# Designing a minibinder for a Streptomyces Apea-like HEPN domain-containing protein

Target sequence: MFQLVGQMVSMAAYLEMRLQMLATQLVETPYAAHWINGENSSRVIKLIGDIAKERPDVSSARRSELQMILGECTRLFTRRHGYVHGAWSIDAAAPDERGSWQTMRFTRGKHTPTFAPLSPEDLADLIRGFDEALSKVMTWMVDQIKLQSGVPIQDAEDGSNISEAKHD

Starting binder: MSFEEKQKELAKKFNSAESKADKADVLKEQFQEIKDEFKNNSDGKKQKLARKIFKEVAKLLQSL

Computed backbone of the complex, before any changes:
Amino acid sequence: MFQLVGQMVSMAAYLEMRLQMLATQLVETPYAAHWINGENSSRVIKLIGDIAKERPDVSSARRSELQMILGECTRLFTRRHGYVHGAWSIDAAAPDERGSWQTMRFTRGKHTPTFAPLSPEDLADLIRGFDEALSKVMTWMVDQIKLQSGVPIQDAEDGSNISEAKHD
Amino acid sequence: MSFEEKQKELAKKFNSAESKADKADVLKEQFQEIKDEFKNNSDGKKQKLARKIFKEVAKLLQSL
């Protein structure tokens, strides 16, 4: 249980760092890292989307792909938020509680916390989601570097380099 | 081959690559190996090492 929470938290941190680097790359100033590092992931995601819309070297197709990836990141961080707050609350409060493994959450504007059960299957799915998002963000970043260098990129991961299938 | 040996091999490949695009491809491979190491290995020392190498490789990519 706690091993899965630790894996999920670390994968989320890697994705946060990757997104901060993507934002820095798109701003194209070395000073941007000073302002971007440590920022809230939702603010970094918004910044990336806004900059990508304004950059002439990001095509509309690449913009749409990036927005889909950013949407996935947003959903993953929203799911992580519940586990991070809940897991801390139970661990801090409950060594003597009767073996109930639950998250406890305070929602803004509400007077009482809510409780939700911990799900190993949902944690594993969340870890897989972060894994996939990390790969997609990194591929997008590398492809953008290639395009800026005048090098063609793959059209799709599943067909471009495996065989001559992309010709036919 | 161990994760550390693979990272050392990829670092040599990065240094010998001549183009920015080729260097970026090496870094992409490094990130994929780091991600897989972190996902598949729960040992705290290995995860700390993977995080350290991730930050180093991330700085290299940002400098391209």

All structures and changes in binding described here came from computation, not from experiment.

1. K28E/L61F was superior by the score to the starting binder, which had no reliable placement on the target. From binder helix 2, Glu28 rested against target Met138 and Val142 and hydrogen-bonded to Thr139. From helix 3, Phe61 lay against target Met21, Gln25, Met141 and Ile145. A broad ring plausibly suited this largely nonpolar patch, although the charge reversal may also have helped. This variant became the template, the best design so far, on which further substitutions were made.

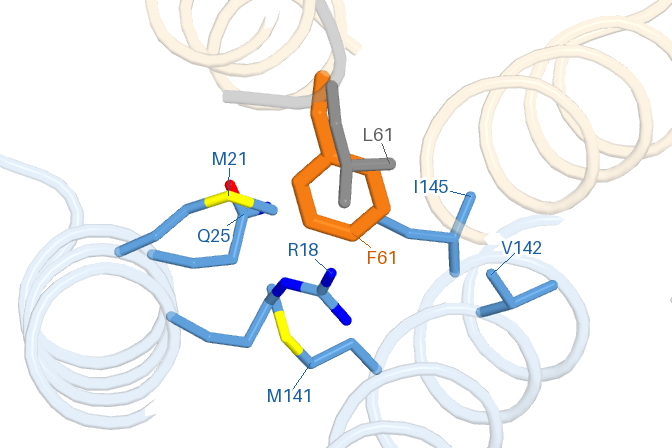
L61F near target Met21, Gln25, Met141 and Ile145, with the old side chain in gray, the new one in orange and target residues in blue. Throughout, dashed lines are the polar contacts of just the one model drawn; the text follows the consensus of the predictions, so the two can differ.

2. D25Y/F54I proved inferior to the template by the score. Binder Asp25 had formed a salt bridge with target Lys146, and Phe54 in helix 3 had covered target Tyr14, Met17 and Met21. Tyrosine lacks the charge and isoleucine has less reach, so either could explain why the variant could not be placed reliably.

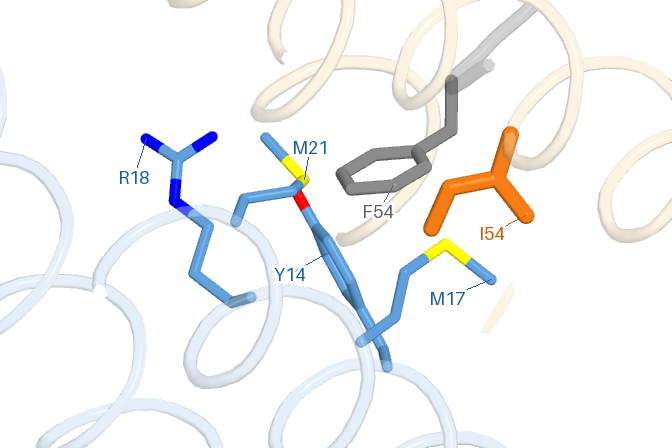
F54I with target Tyr14, Met17, Arg18 and Met21.

3. By the score, I34A/K35R was inferior. In binder helix 2, Ile34 had touched target Tyr14, while Lys35 had lain along target Tyr14 and Leu134, paired with Asp131 and hydrogen-bonded to Ser135. The variant's position was uncertain. Alanine removed nonpolar surface, and arginine kept the charge in a bulkier form that may have fitted less well.

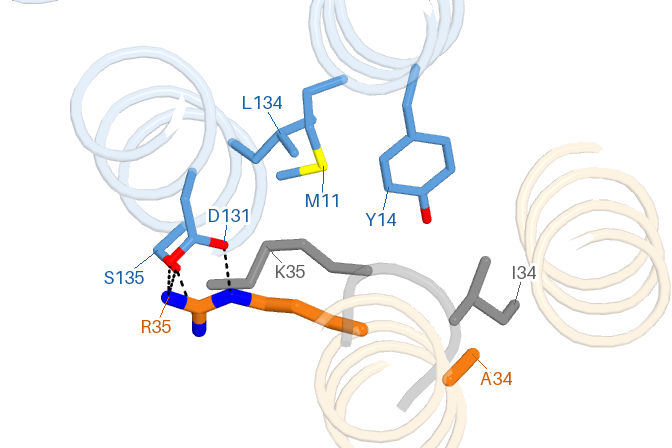
I34A/K35R with target Met11, Tyr14, Asp131, Leu134 and Ser135.

4. F61I alone was far inferior by the score. Binder Phe61 had spanned target Met21, Gln25, Met141 and Ile145, but with isoleucine no dependable arrangement emerged. Both side chains are hydrophobic, which suggested that the size and flat shape of the ring mattered here.

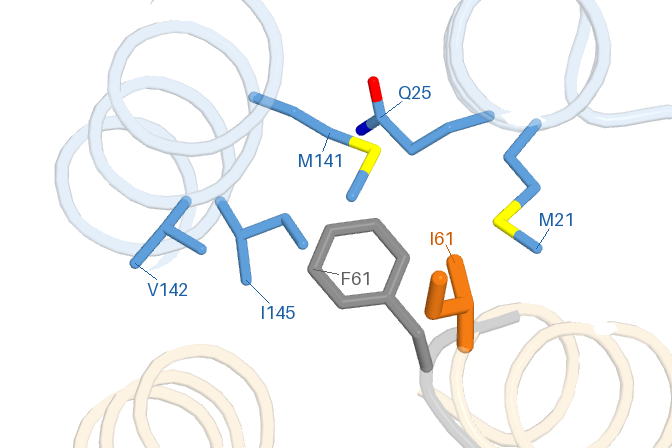
F61I with target Met21, Gln25, Met141, Val142 and Ile145.

5. I34F gave a variant far inferior by the score. Binder Ile34 had sat against target Tyr14, and phenylalanine left the complex poorly defined. An aromatic neighbor can suit tyrosine, but this position probably lacked the room or geometry for a ring.

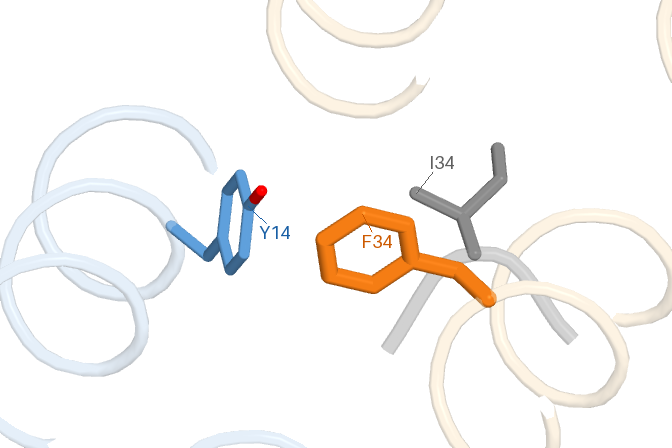
I34F beside target Tyr14.

6. The score placed D25E/A58T as far inferior. Binder Asp25 had paired with target Lys146, and Ala58 in helix 3 had sat against target Met21. No reliable placement remained. Glutamate kept the charge on a longer arm, while threonine brought a branched, polar group that favors helices less. The harm could not be assigned to either alone.

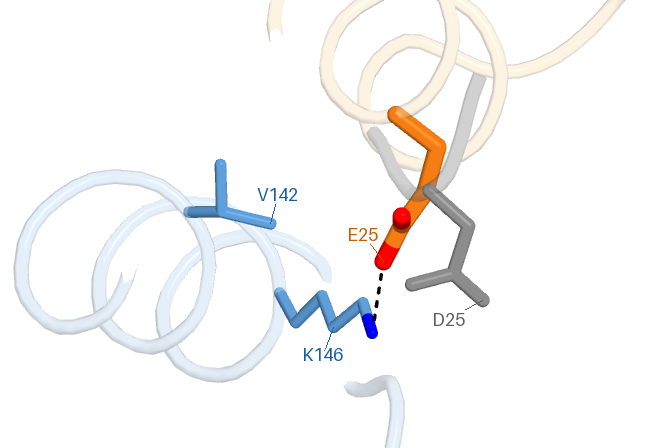
D25E with target Val142 and Lys146.

7. F38M was far superior by the score. At this position in binder helix 2, methionine leaned on target Tyr14 just as phenylalanine had, and binder Gln62 gained a contact with target Thr24. Those contacts hardly explained so large a gain, though a slimmer, flexible side chain may have let the helices settle better. The variant became the template.

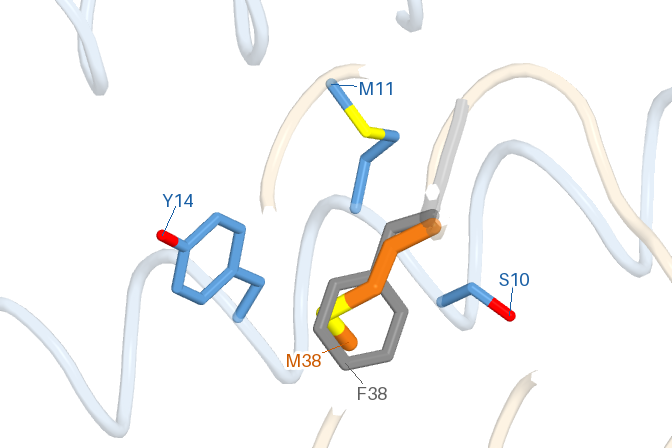
F38M with target Ser10, Met11 and Tyr14.

8. I34R/K39Y was far inferior to that template by the score. Binder Ile34 had touched target Tyr14. Lys39, also in helix 2, had lain against target Met11, formed a salt bridge with Asp131 and made a backbone hydrogen bond with Gln7. The variant lacked a dependable placement, perhaps because it put a charge at a nonpolar contact, removed one from an ion pair, or both.

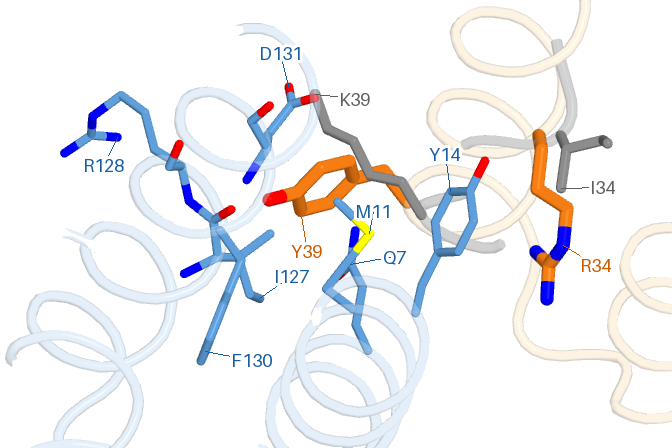
I34R/K39Y laid onto the earlier design's pose, with target Gln7, Met11, Tyr14, Ile127 and Asp131.

9. With K8E/S42L, the design was superior by the score. Position 8 in binder helix 1 had no lasting target contact before or after. In the binder loop, Ser42 had none either, but Leu42 reached target Gly6 and Gln7, plausibly covering surface left open by the tiny glycine. Elsewhere, binder Ala21 met target Lys146, binder Phe61 met target Met138, and binder Met38 gained a backbone hydrogen bond with target Ser10. Binder Ala24 left target Ile145, and binder Lys39 lost its bond to target Gln7 and its packing against Asp131. Leucine was the more visible explanation but was not tested alone. Both substitutions entered the template.

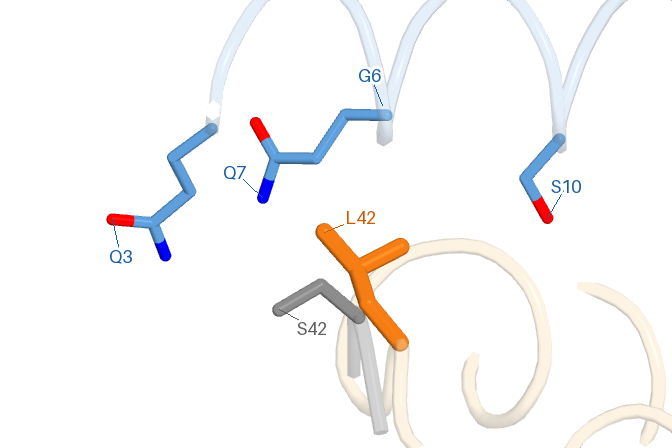
S42L with target Gln3, Gly6, Gln7 and Ser10.

10. F54V/F61Y came out far inferior by the score. Binder Val54 kept target Tyr14 and Met17 but lost Met21. Binder Tyr61 kept target Met21 and Met141 but lost Met138, Val142 and Ile145. The binder shifted, its Glu28 pairing with target Arg18 and its Asp25 parting from target Lys146. A shorter side chain at 54 or a hydroxyl in the nonpolar patch at 61 may have displaced it.

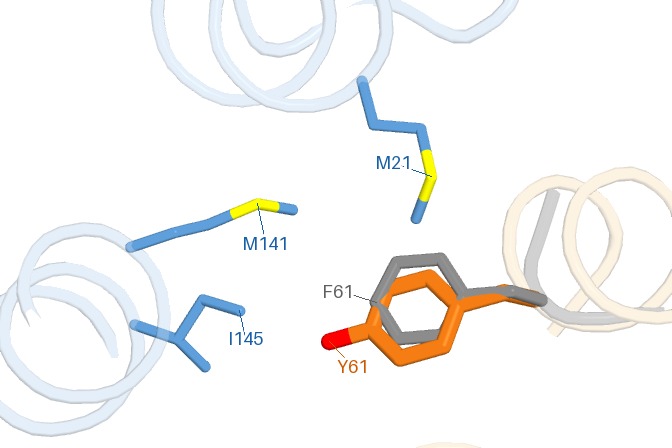
F61Y with target Met21, Met141 and Ile145, the old binder laid onto the new pose.

11. Judged by the score, F31L/F54M was inferior. Phe31 in binder helix 2 had contacted target Met21 and Met138, with a backbone hydrogen bond to Tyr14. Leu31 preserved these and added target Arg18. However, binder Met54 held target Tyr14 and Met17 without reaching Met21, and binder Phe61 lost target Met138. The aliphatic replacements apparently maintained the interface but filled it less well than the rings.

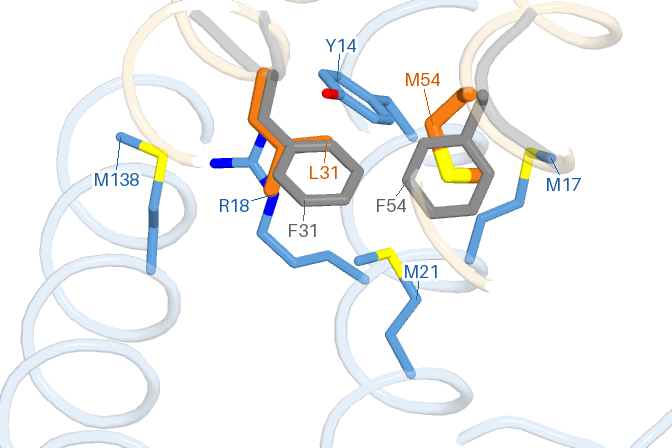
F31L/F54M with target Tyr14, Met17, Arg18, Met21 and Met138.

12. E28F was inferior by the score. Binder Phe28 touched target Met138 and Val142, as Glu28 had, so the contacts did not explain the decline. Nonpolar neighbors were evidently no guarantee that a more hydrophobic side chain would help.

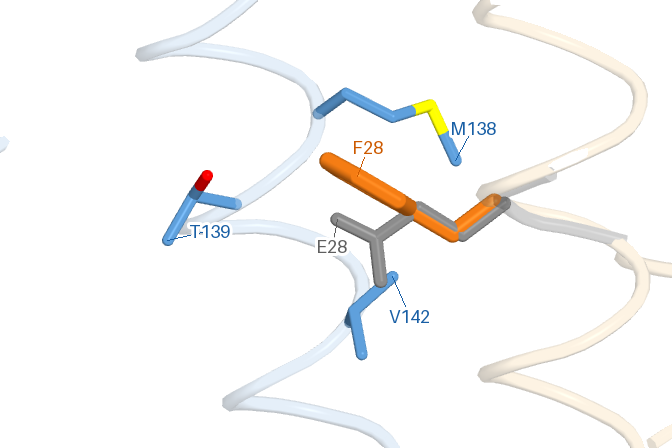
E28F with target Met138, Thr139 and Val142.

13. For F31P/F61Y, the result was far inferior by the score. Both binder phenylalanines had touched target Met21 and Met138, and the variant had no well-defined position. Proline lacks the backbone amide hydrogen and probably disturbed helix 2, while tyrosine again brought a hydroxyl to a nonpolar patch.

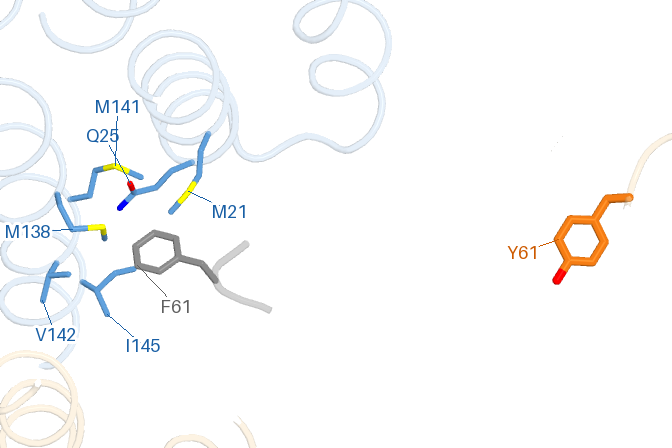
F61Y laid onto the earlier design's pose, with target Met21, Met138, Met141, Val142 and Ile145.

14. E28R/F61L was far inferior by the score. Binder Glu28 and Phe61 had both contacted target Met138 and Val142, with Phe61 extending to Met21, Met141 and Ile145. The variant restored a positive charge at 28 and leucine at 61, much as in the starting binder, and likewise could not be placed with confidence. The two effects remained entangled.

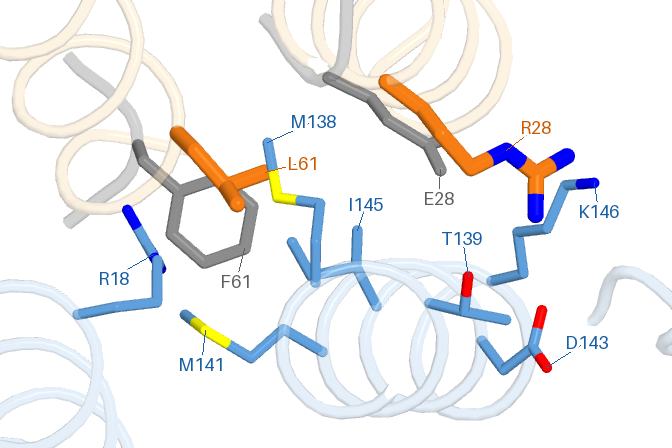
E28R/F61L with target Arg18, Met138, Thr139, Met141, Asp143 and Ile145.

15. The score rated F31K/Q47L far inferior. Binder Phe31 had lain against target Met21 and Met138, and Gln47 in helix 3 had hydrogen-bonded to target Ser10. Lysine put a charge among methionines, and the leucine side chain could not hydrogen-bond. Either may have left the binder without a dependable placement.

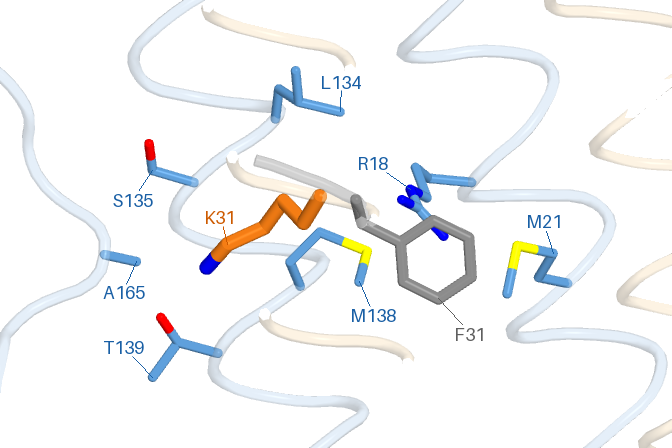
F31K with target Arg18, Met21, Leu134, Ser135 and Met138.

16. F31Q by itself was far inferior by the score. Replacing the binder ring that had met target Met21 and Met138 with a polar amide was enough to make the whole arrangement uncertain. Since leucine had preserved those contacts, position 31 appeared to need a substantial nonpolar side chain.

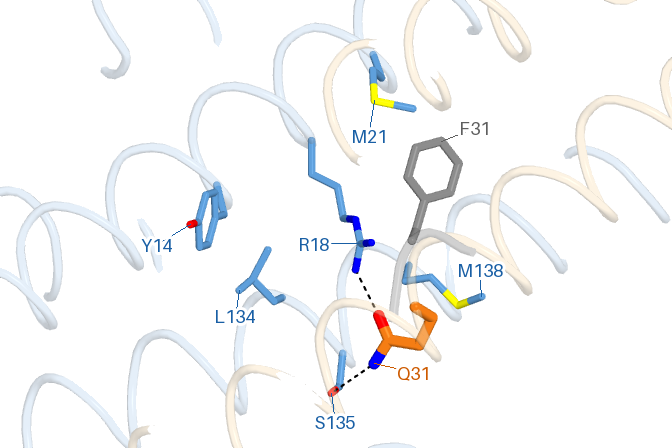
F31Q with target Tyr14, Arg18, Met21, Leu134 and Met138.

17. M38F/F61Q was inferior by the score. Binder Phe38 retained methionine's contacts with target Ser10 and Tyr14. Binder Gln61 kept target Met21 and Met141 and hydrogen-bonded to Gln25, but gave up Met138, Val142 and Ile145. That bond may have partly offset the lost packing, since the decline was milder than with isoleucine in an earlier template. The return to Phe38 may also have contributed to the loss.

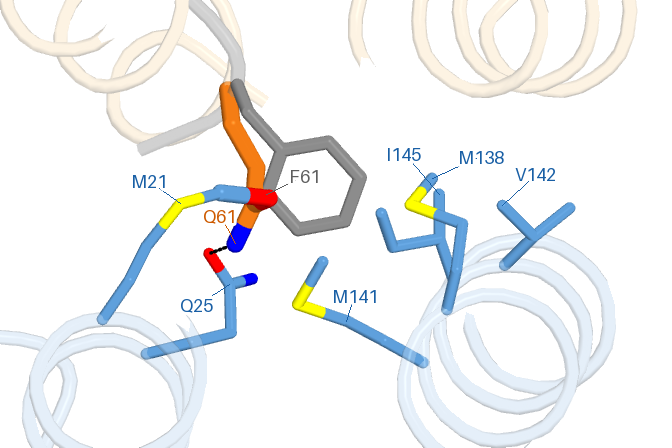
F61Q with target Met21, Gln25, Met138, Met141, Val142 and Ile145.

18. Q62N was superior by the score. Near the end of binder helix 3, asparagine rested against target Thr24, as glutamine had. The shorter amide may have fitted more comfortably, but the contacts showed no clear reason. The substitution was carried into the template.

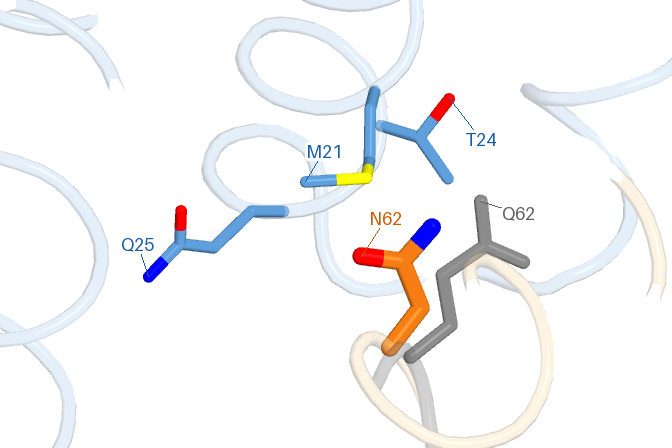
Q62N with target Met21, Thr24 and Gln25.

19. F61L/N62V was far inferior by the score. Binder Val62 still touched target Thr24. Binder Leu61 kept target Met138, Met141 and Ile145 and added Val142, but lost Met21. Binder Phe31 also lost target Met21 and its hydrogen bond with Tyr14. Leucine seemed unable to span the patch as the ring had, although valine may have shared responsibility.

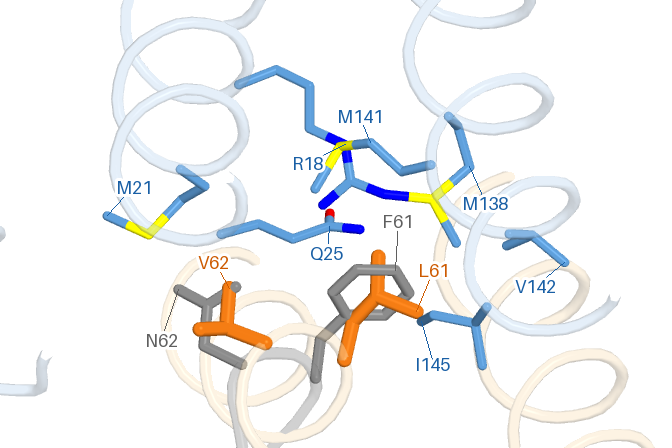
F61L/N62V with target Arg18, Met21, Gln25, Met138, Met141 and Ile145.

The best design was variant 18, carrying K8E/K28E/F38M/S42L/L61F/Q62N. It was far superior to the start by the score, and its interface was predicted with confidence.

Final binder: MSFEEKQEELAKKFNSAESKADKADVLEEQFQEIKDEMKNNLDGKKQKLARKIFKEVAKLFNSL

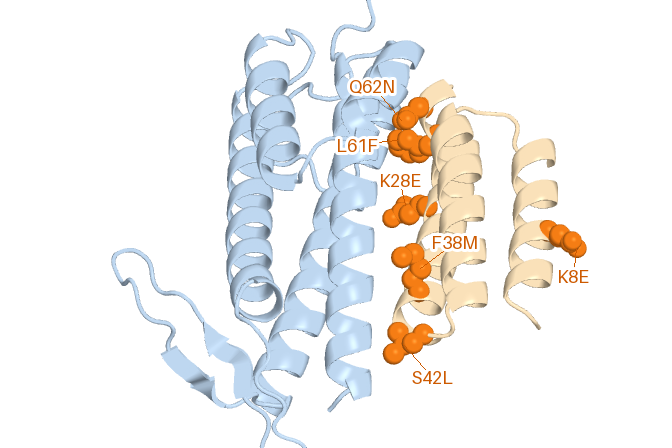
The final complex, with the target in pale blue, the binder in pale orange and side chains that differ from the start as orange spheres.

The predictions favored a nonpolar core from binder helices 2 and 3, laid over target Tyr14, Met17, Met21, Met138, Met141 and Ile145. Phenylalanine was preferred at binder positions 31, 54 and 61, all touching target Met21, although 54 was never changed alone. Beside target Tyr14, the binder did better with isoleucine at 34 and methionine at 38 than with a ring at either position.

Around this core, the favored binder had Glu28 against target Met138 and Val142, Asn62 against target Thr24, and Leu42 over target Gln3, Gly6 and Gln7. It also retained a small Ala58 against target Met21, salt bridges from Asp25 to target Lys146 and from Lys35 to target Asp131, and a hydrogen bond from Gln47 to target Ser10. Support for Leu42 and these retained residues came only from combined substitutions.

In the binder, the predictions argued against polar side chains or proline at 31, smaller or more polar replacements for Phe61, and phenylalanine at 28, 34 or 38. They favored side chains shaped to each site over a general increase in hydrophobic bulk.